# Changing a nanobody against a DUF6950 family protein

The starting design is a 113-residue nanobody with no well-defined predicted position on its target, a DUF6950 family protein from Enterobacterales. The structures and binding effects described here are all computed, and only experiments could confirm them.

Target sequence: MEIQVMNKRTRIQHLLAHAEEVLSKPYELGTNDCNIIVVRAIDILCDTEYTPIAYGQYSTVKDGLQIFKDNGYEDLEDLVSKHGVITEFPVIGDIMIDNLNASIVLNDVILAVNHTTKQFEVKRLSEYRDKVFYTIKG

Starting nanobody: DVQLVESGGGLVQPGGSLRLSCAASESISNYPLMAWYRQGPGEQRELVAVIFSNGHTVYADSVKGRFTISRDNAKNMVYLLMSNLRPEDTAVYYCNRVDDGPWGQGTQVTVSS

Predicted complex (target, then binder):
């Protein structure tokens, strides 16, 4: 079975399983951070292979940014913009960008990092209406 | 198509308790995320509580400490235990699997003296 034959419902199920895994682990640069959770979501939705390039390959913010530049992107948002379009009405599977932070939309909630506790949390989408959202084109 | 049937609503006095039930027509073990929503008179439907298959839960601030969401995968049931009810909790309550699936008819909760 090849990954690119998955239908939308199966991809959403994999995305929700990904969210569960993210919540089970502490925030960690290079393995469970905003870059990794988003590129893995894009890989699930679009059948791309970004995760193997980035996972475990950096431990600082600066080195994480360099991974994107080495692969032809200015930053995480640049990568996201190649796979999606801006939306005013985010739905499950969409990506929120807030400067250097990124979150996955899980319908009425988002999967977001708490920078004080260094943990991922689920937050209400309604609290983030002024941020940029991308609908990912699978 | 999955069907979701909400029940357990009714008229209750402020401070009272109710237990809402959501019966699914197919196994909910395949749904990593289930949720309760509510829609008050003239209001938009809003998220009340979410439960992941691993037991992780999220609550709206207005219900934290008063409401408890749970799921019983063996019985294909999702529950919302509501305690210390207030008039502002008056709404039609809906459960959903948090994807493109359909909505049920909901169950009316009315909190009034």
């Amino acid at each position: 079975m090849e990954i690119q034959v998955m239908n939308k419902r199966t991809r959403i199920q994999h995305l929700l399983a990904h969210a569960e895994e993210v919540l089970s682990k502490p925030y960690e640069l290079g393995t469970n951070d905003c870059n990794i959770i988003v590129v893995r979501a894009i890989d699930i939705l679009c059948d791309t292979e970004y995760t193997p390039i980035a996972y475990g390959q950096y431990s600082t913010v600066k080195d994480g940014l360099q991974i994107f530049k080495d692969n032809g992107y200015e930053d995480l948002e640049d990568l996201v913009s190649k796979h999606g379009v801006i939306t005013e009405f985010p739905v499950i599977g969409d990506i929120m960008i807030d400067n250097l932070n990124a979150s996955i939309v899980l319908n009425d909630v988002i999967l977001a990092v708490n920078h004080t506790t260094k943990q991922f949390e689920v937050k209400r989408l309604s609290e983030y209406r002024d941020k940029v959202f991308y609908t990912i084109k699978g | 198509d999955v069907q979701l049937v909400e029940s357990g609503g009714g008229l209750v006095q402020p401070g009272g308790s109710l237990r809402l039930s959501c019966a699914a027509s197919e196994s909910i073990s395949n749904y990593p995320l289930m949720a309760w929503y509510r829609q008050g008179p003239g209001e938009q439907r809003e998220l009340v509580a979410v439960i992941f298959s691993n037991g992780h839960t999220v609550y709206a601030d207005s219900v934290k400490g008063r409401f408890t969401i749970s799921r019983d995968n063996a019985k294909n049931m999702v529950y919302l235990l509501m305690s210390n009810l207030r008039p502002e909790d008056t709404a039609v309550y809906y459960c959903n699997r948090v994807d493109d699936g359909p909505w049920g008819q909901g169950t009316q909760v009315t909190v009034s003296s």

Residues are numbered sequentially along each chain, not by an antibody scheme. Each round changes the parent sequence, meaning the best design so far.

## Round 1: L33V+R97F+D99T

The nanobody's L33 lies in CDR1, and R97 and D99 in CDR3. None has reliable contacts yet. The variant ranks lower and is dropped. It has no settled pose either, so the structure offers no explanation.

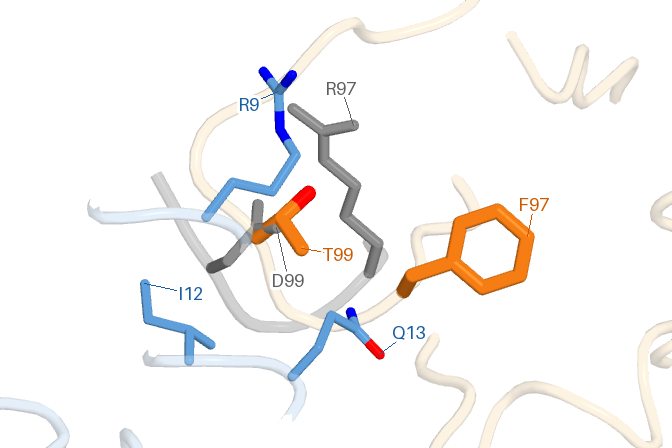
D99T and R97F near target R9, I12 and Q13, with old side chains gray, new ones orange and target residues blue. The close-ups each come from a single predicted structure, whose polar contacts are dashed; the text counts only contacts that most of the models share.

## Round 2: S53R

S53 is a small polar residue in CDR2, with no known partner. Computed binding goes up, and S53R is kept. The nanobody now has a defined pose, with R53 lying against the target's helical E20 and forming a salt bridge to it. That charge pair probably helps fix the loop in place.

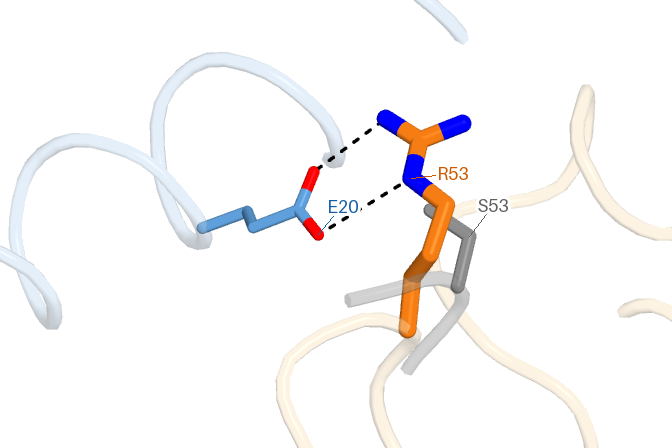
S53R with target E20.

## Round 3: L33F

In the parent sequence, L33 rests against the target's L16. Phenylalanine here is expected to hurt, so leucine stays. The pose becomes uncertain again, perhaps because a rigid ring is too bulky for this spot.

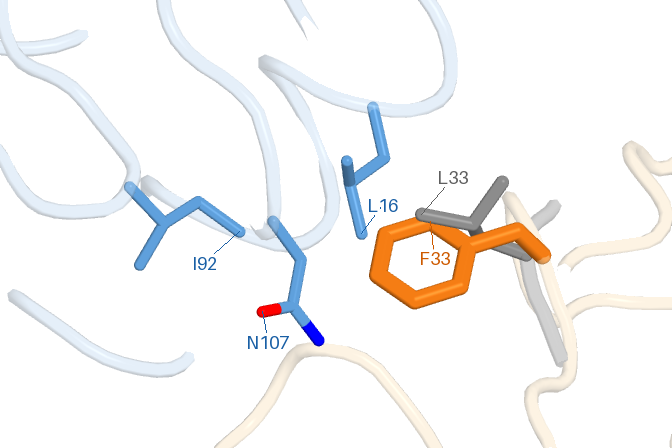
The L33F variant laid onto the earlier design's pose, with target L16, I92 and N107.

## Round 4: V58Y

V58, in CDR2, touches V122 on a target strand. The tyrosine version ranks higher and becomes the parent sequence. Y58 covers both V109 and V122 of the target and hydrogen bonds to its R124, while the nanobody's N54 and H56 gain hydrogen bonds to the target backbone at E20 and L23. The longer side chain seems to reach hydrophobic surface that valine misses.

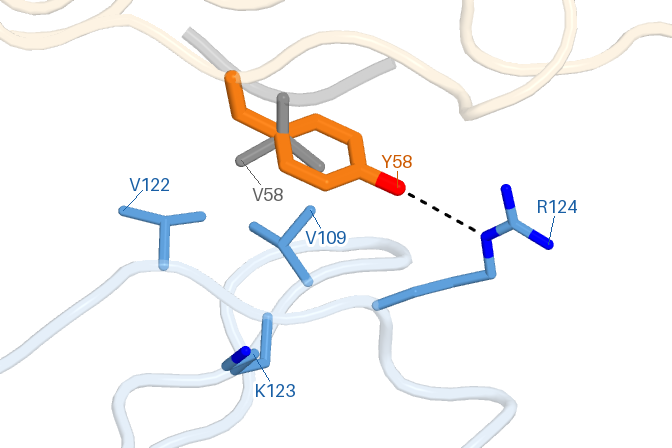
V58Y with target V109, V122, K123 and R124.

## Round 5: P32V+H56Y

P32, in CDR1, sits on the target's L16 and A17. H56, in CDR2, lies against the target's L23 and hydrogen bonds to its backbone. Computed binding rises sharply, and both changes carry forward.

V32 extends its contacts to the target's E20. Y56 spans the target's L23 and V122, hydrogen bonding to the V122 backbone, and the nanobody's D99 now meets target I12. Better coverage of helix and strand plausibly outweighs the costs: N54 and Y58 lose their new hydrogen bonds, R53 loses its packing, and the nanobody's D61 approaches the like-charged target E127. The two changes share the credit.

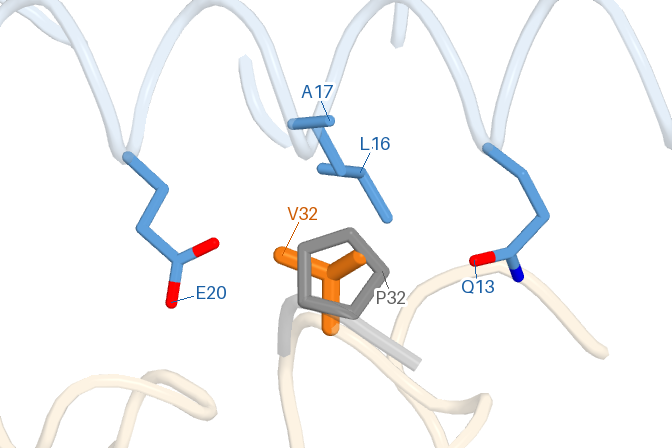
P32V with target Q13, L16, A17 and E20.

## Round 6: L33V+V98L+D99E

L33 contacts the target's L16. In CDR3, V98 touches the target's loop residue N107, while D99 lies on target I12 and L16 and hydrogen bonds to Q13. Together the changes are expected to help, and all three are kept.

V33 still meets L16, L98 shifts to the target's L106, and E99 only grazes the target. The nanobody's D100 gains a hydrogen bond to N107. The leucine pairing may be useful, but no single change can be credited.

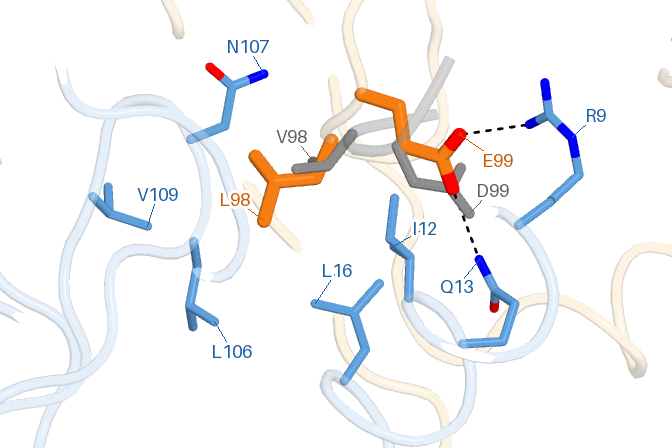
D99E and V98L with target residues including I12, Q13, L16, L106 and N107.

## Round 7: F52L+E99Q

F52, in CDR2, nestles against the target's E20, L23 and V122, while E99 just brushes target I12, Q13 and N107. This pair ranks far lower and is discarded. No reliable pose remains. Losing the well-packed ring is the likelier cause, though E99Q may contribute.

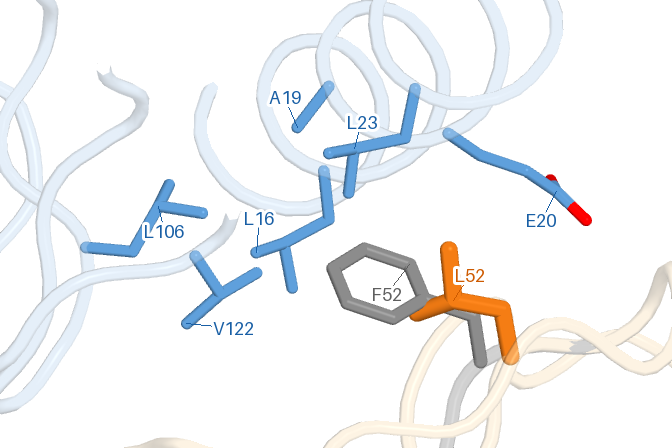
F52L with target residues including E20, L23 and V122.

## Round 8: D100G

D100, in CDR3, hydrogen bonds to the target's N107. With glycine, computed binding goes up, and the change joins the parent sequence. G100 hardly contacts N107, but neighboring E99 now rests on the target's L16. Glycine may let the loop settle better, and it also removes a charge close to the interface.

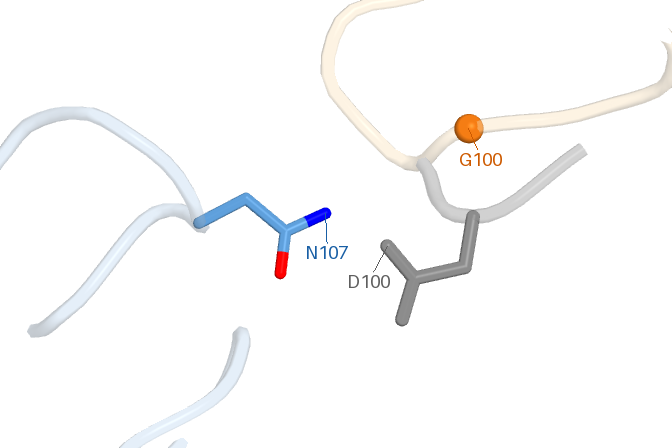
D100G with target N107.

## Round 9: Y56N

Y56 links the target's L23 and V122 and hydrogen bonds to the V122 backbone. Asparagine is expected to hurt badly, so tyrosine stays. N56 only skims L23 and loses V122, apparently too short to span them. A new hydrogen bond from the nanobody's E99 to target Q13 does not compensate.

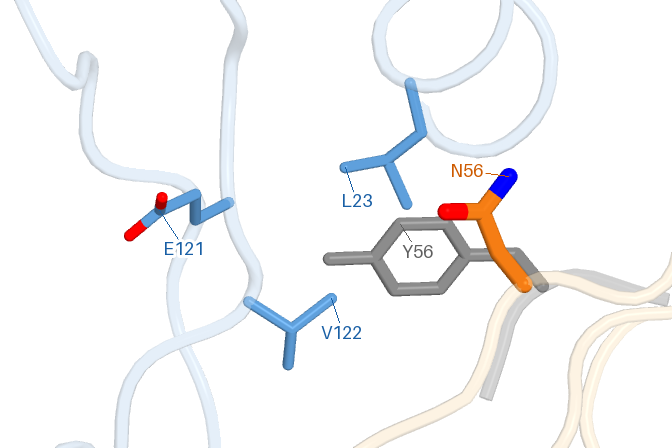
Y56N with target L23, E121 and V122.

## Round 10: F52M+R53W+Y56Q

F52 contacts the target's A19, E20, L23 and V122. R53 holds target E20 through a salt bridge and a backbone hydrogen bond, and Y56 spans L23 and V122. Computed binding falls steeply, and the parent sequence stands. The variant has no clear pose, plausibly because CDR2 gives up two fitted rings and its charge pair at once.

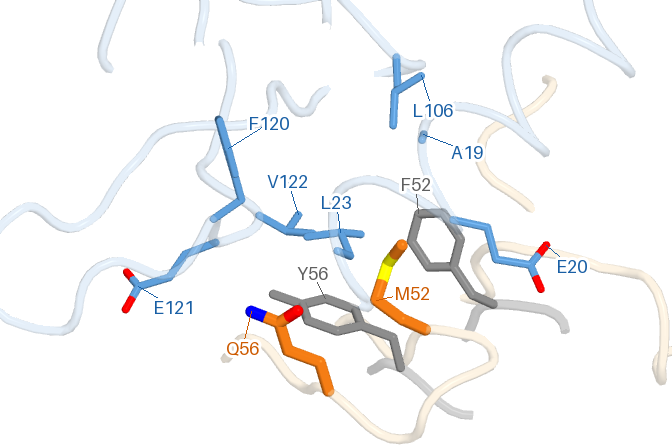
F52M and Y56Q with target residues including A19, E20, L23 and V122.

## Round 11: F52W

F52 sits between the target's helix (A19, E20, L23) and its strand (V122). Tryptophan ranks lower and is not kept. W52 reaches the target's L106 but loses A19. Next door, R53 trades its backbone hydrogen bond to E20 for packing, and E99 gains a hydrogen bond to target Q13. The larger ring seems to fit only by nudging CDR2 out of position.

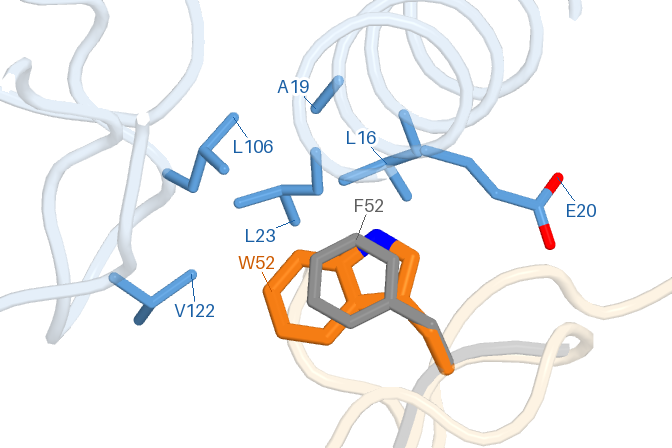
F52W with target residues including A19, E20, L23, L106 and V122.

## Round 12: V32P+Y56I+L98V

V32 lies along the target's L16, A17 and E20, Y56 joins target L23 and V122, and L98 makes a backbone hydrogen bond to target N107. The combination ranks much lower and is set aside.

P32 loses E20 and I56 keeps only L23, while V98 retains the hydrogen bond and adds packing on N107. E99 leaves target I12, and although D61 moves away from target E127, the nanobody's R97 nears the like-charged target R9. Losing the link to V122 probably matters, but the effects cannot be separated.

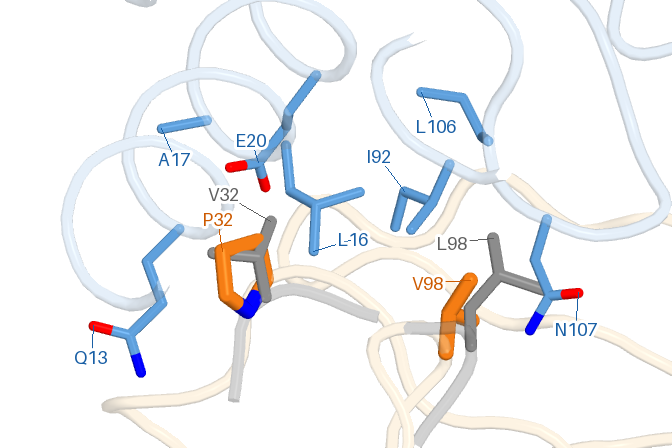
V32P and L98V with target residues including L16, A17, E20, L106 and N107.

## Round 13: Y56T

Y56 touches the target's L23 and both packs against and hydrogen bonds to V122. Computed binding goes down with threonine, leaving the parent sequence unchanged. T56 holds L23 alone, and the nanobody's V33 slips off target L16. As with asparagine and isoleucine, the shorter side chain appears unable to reach the strand.

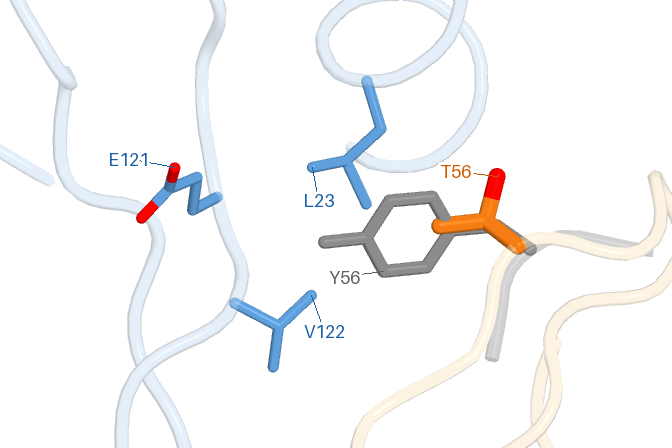
Y56T with target L23, E121 and V122.

## Round 14: Y58M

Y58 covers the target's V109 and V122. Methionine ranks about the same, so tyrosine remains. M58 contacts target V122 and R124. The nanobody's framework gains packing, Y37 on target D108 and L47 and A60 on R124, while V33 loses target L16. The trade looks even, suggesting that reach matters more here than a ring.

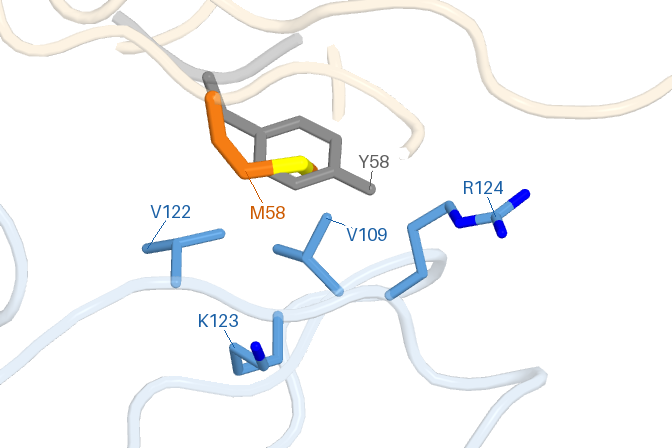
Y58M with target V109, V122, K123 and R124.

## Round 15: V32F+Y58L+E99Y

V32 contacts the target's L16, A17 and E20, and Y58 its V109 and V122. E99 rests on target I12 and L16, with a backbone hydrogen bond to N107. These changes are expected to hurt considerably and are dropped.

F32 keeps the same partners, L58 loses V109, and Y99 loses the hydrogen bond. V33 also leaves L16, and L47 leaves target D108. Two added rings may crowd the helix, though the shorter residue at 58 could share the blame.

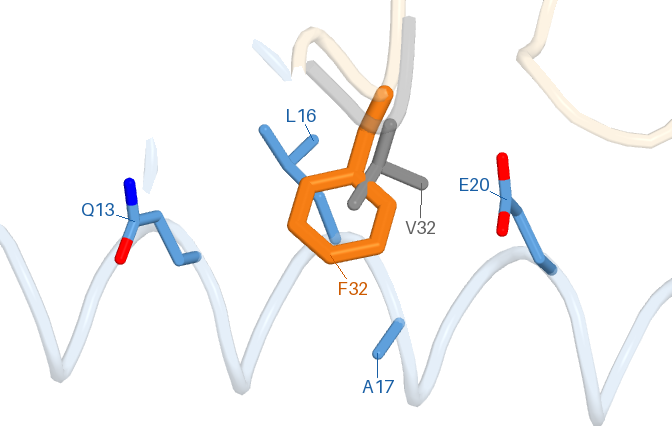
V32F with target Q13, L16, A17 and E20.

## Round 16: F52V+N54K+Y56M

F52 and Y56 both lie against the target's L23 and V122, with F52 also on A19 and E20. N54 packs and hydrogen bonds at target E20. Computed binding drops heavily, and the parent sequence is retained. The pose is again unresolved. Lysine could in principle pair with E20, but any benefit is probably swamped by losing both rings and the asparagine.

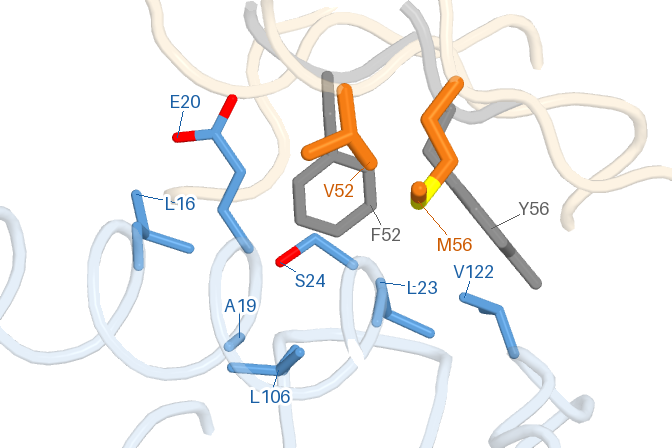
F52V and Y56M with target residues including A19, E20, L23 and V122.

## The final design

The best design is the one from round 8, carrying P32V+L33V+S53R+H56Y+V58Y+V98L+D99E+D100G. It ranks far higher than the start and has a confidently predicted interface.

Final nanobody: DVQLVESGGGLVQPGGSLRLSCAASESISNYVVMAWYRQGPGEQRELVAVIFRNGYTYYADSVKGRFTISRDNAKNMVYLLMSNLRPEDTAVYYCNRLEGGPWGQGTQVTVSS

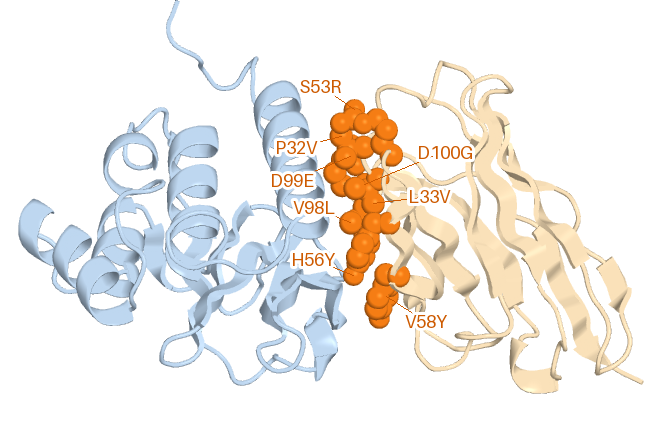
The final complex, with the target pale blue, the nanobody pale orange and side chains that differ from the start as orange spheres.

## What this target wants

The predictions favor a binder that joins the target's helical face, from I12 to L23, to the strand residues V109 and V122. CDR2 does most of this work. It does best with phenylalanine at 52, tyrosine at 56 to span target L23 and V122, and a long side chain, tyrosine or methionine, at 58. Arginine at 53 pairs with target E20, supported by hydrogen bonds from the nanobody's N54.

Around target L16, the favored design has compact valines at 32 and 33, though both arrive alongside other changes. In CDR3, L98 and E99 hold target N107 through backbone hydrogen bonds, and glycine is preferred to aspartate at 100. The framework's Y37 and L47 meet target D108, while its D61 remains near the like-charged target E127.

The predictions argue against short side chains at 56, phenylalanine at 33 and tryptophan at 52. Every variant without a ring at 52 also loses its pose, although each carries other changes too.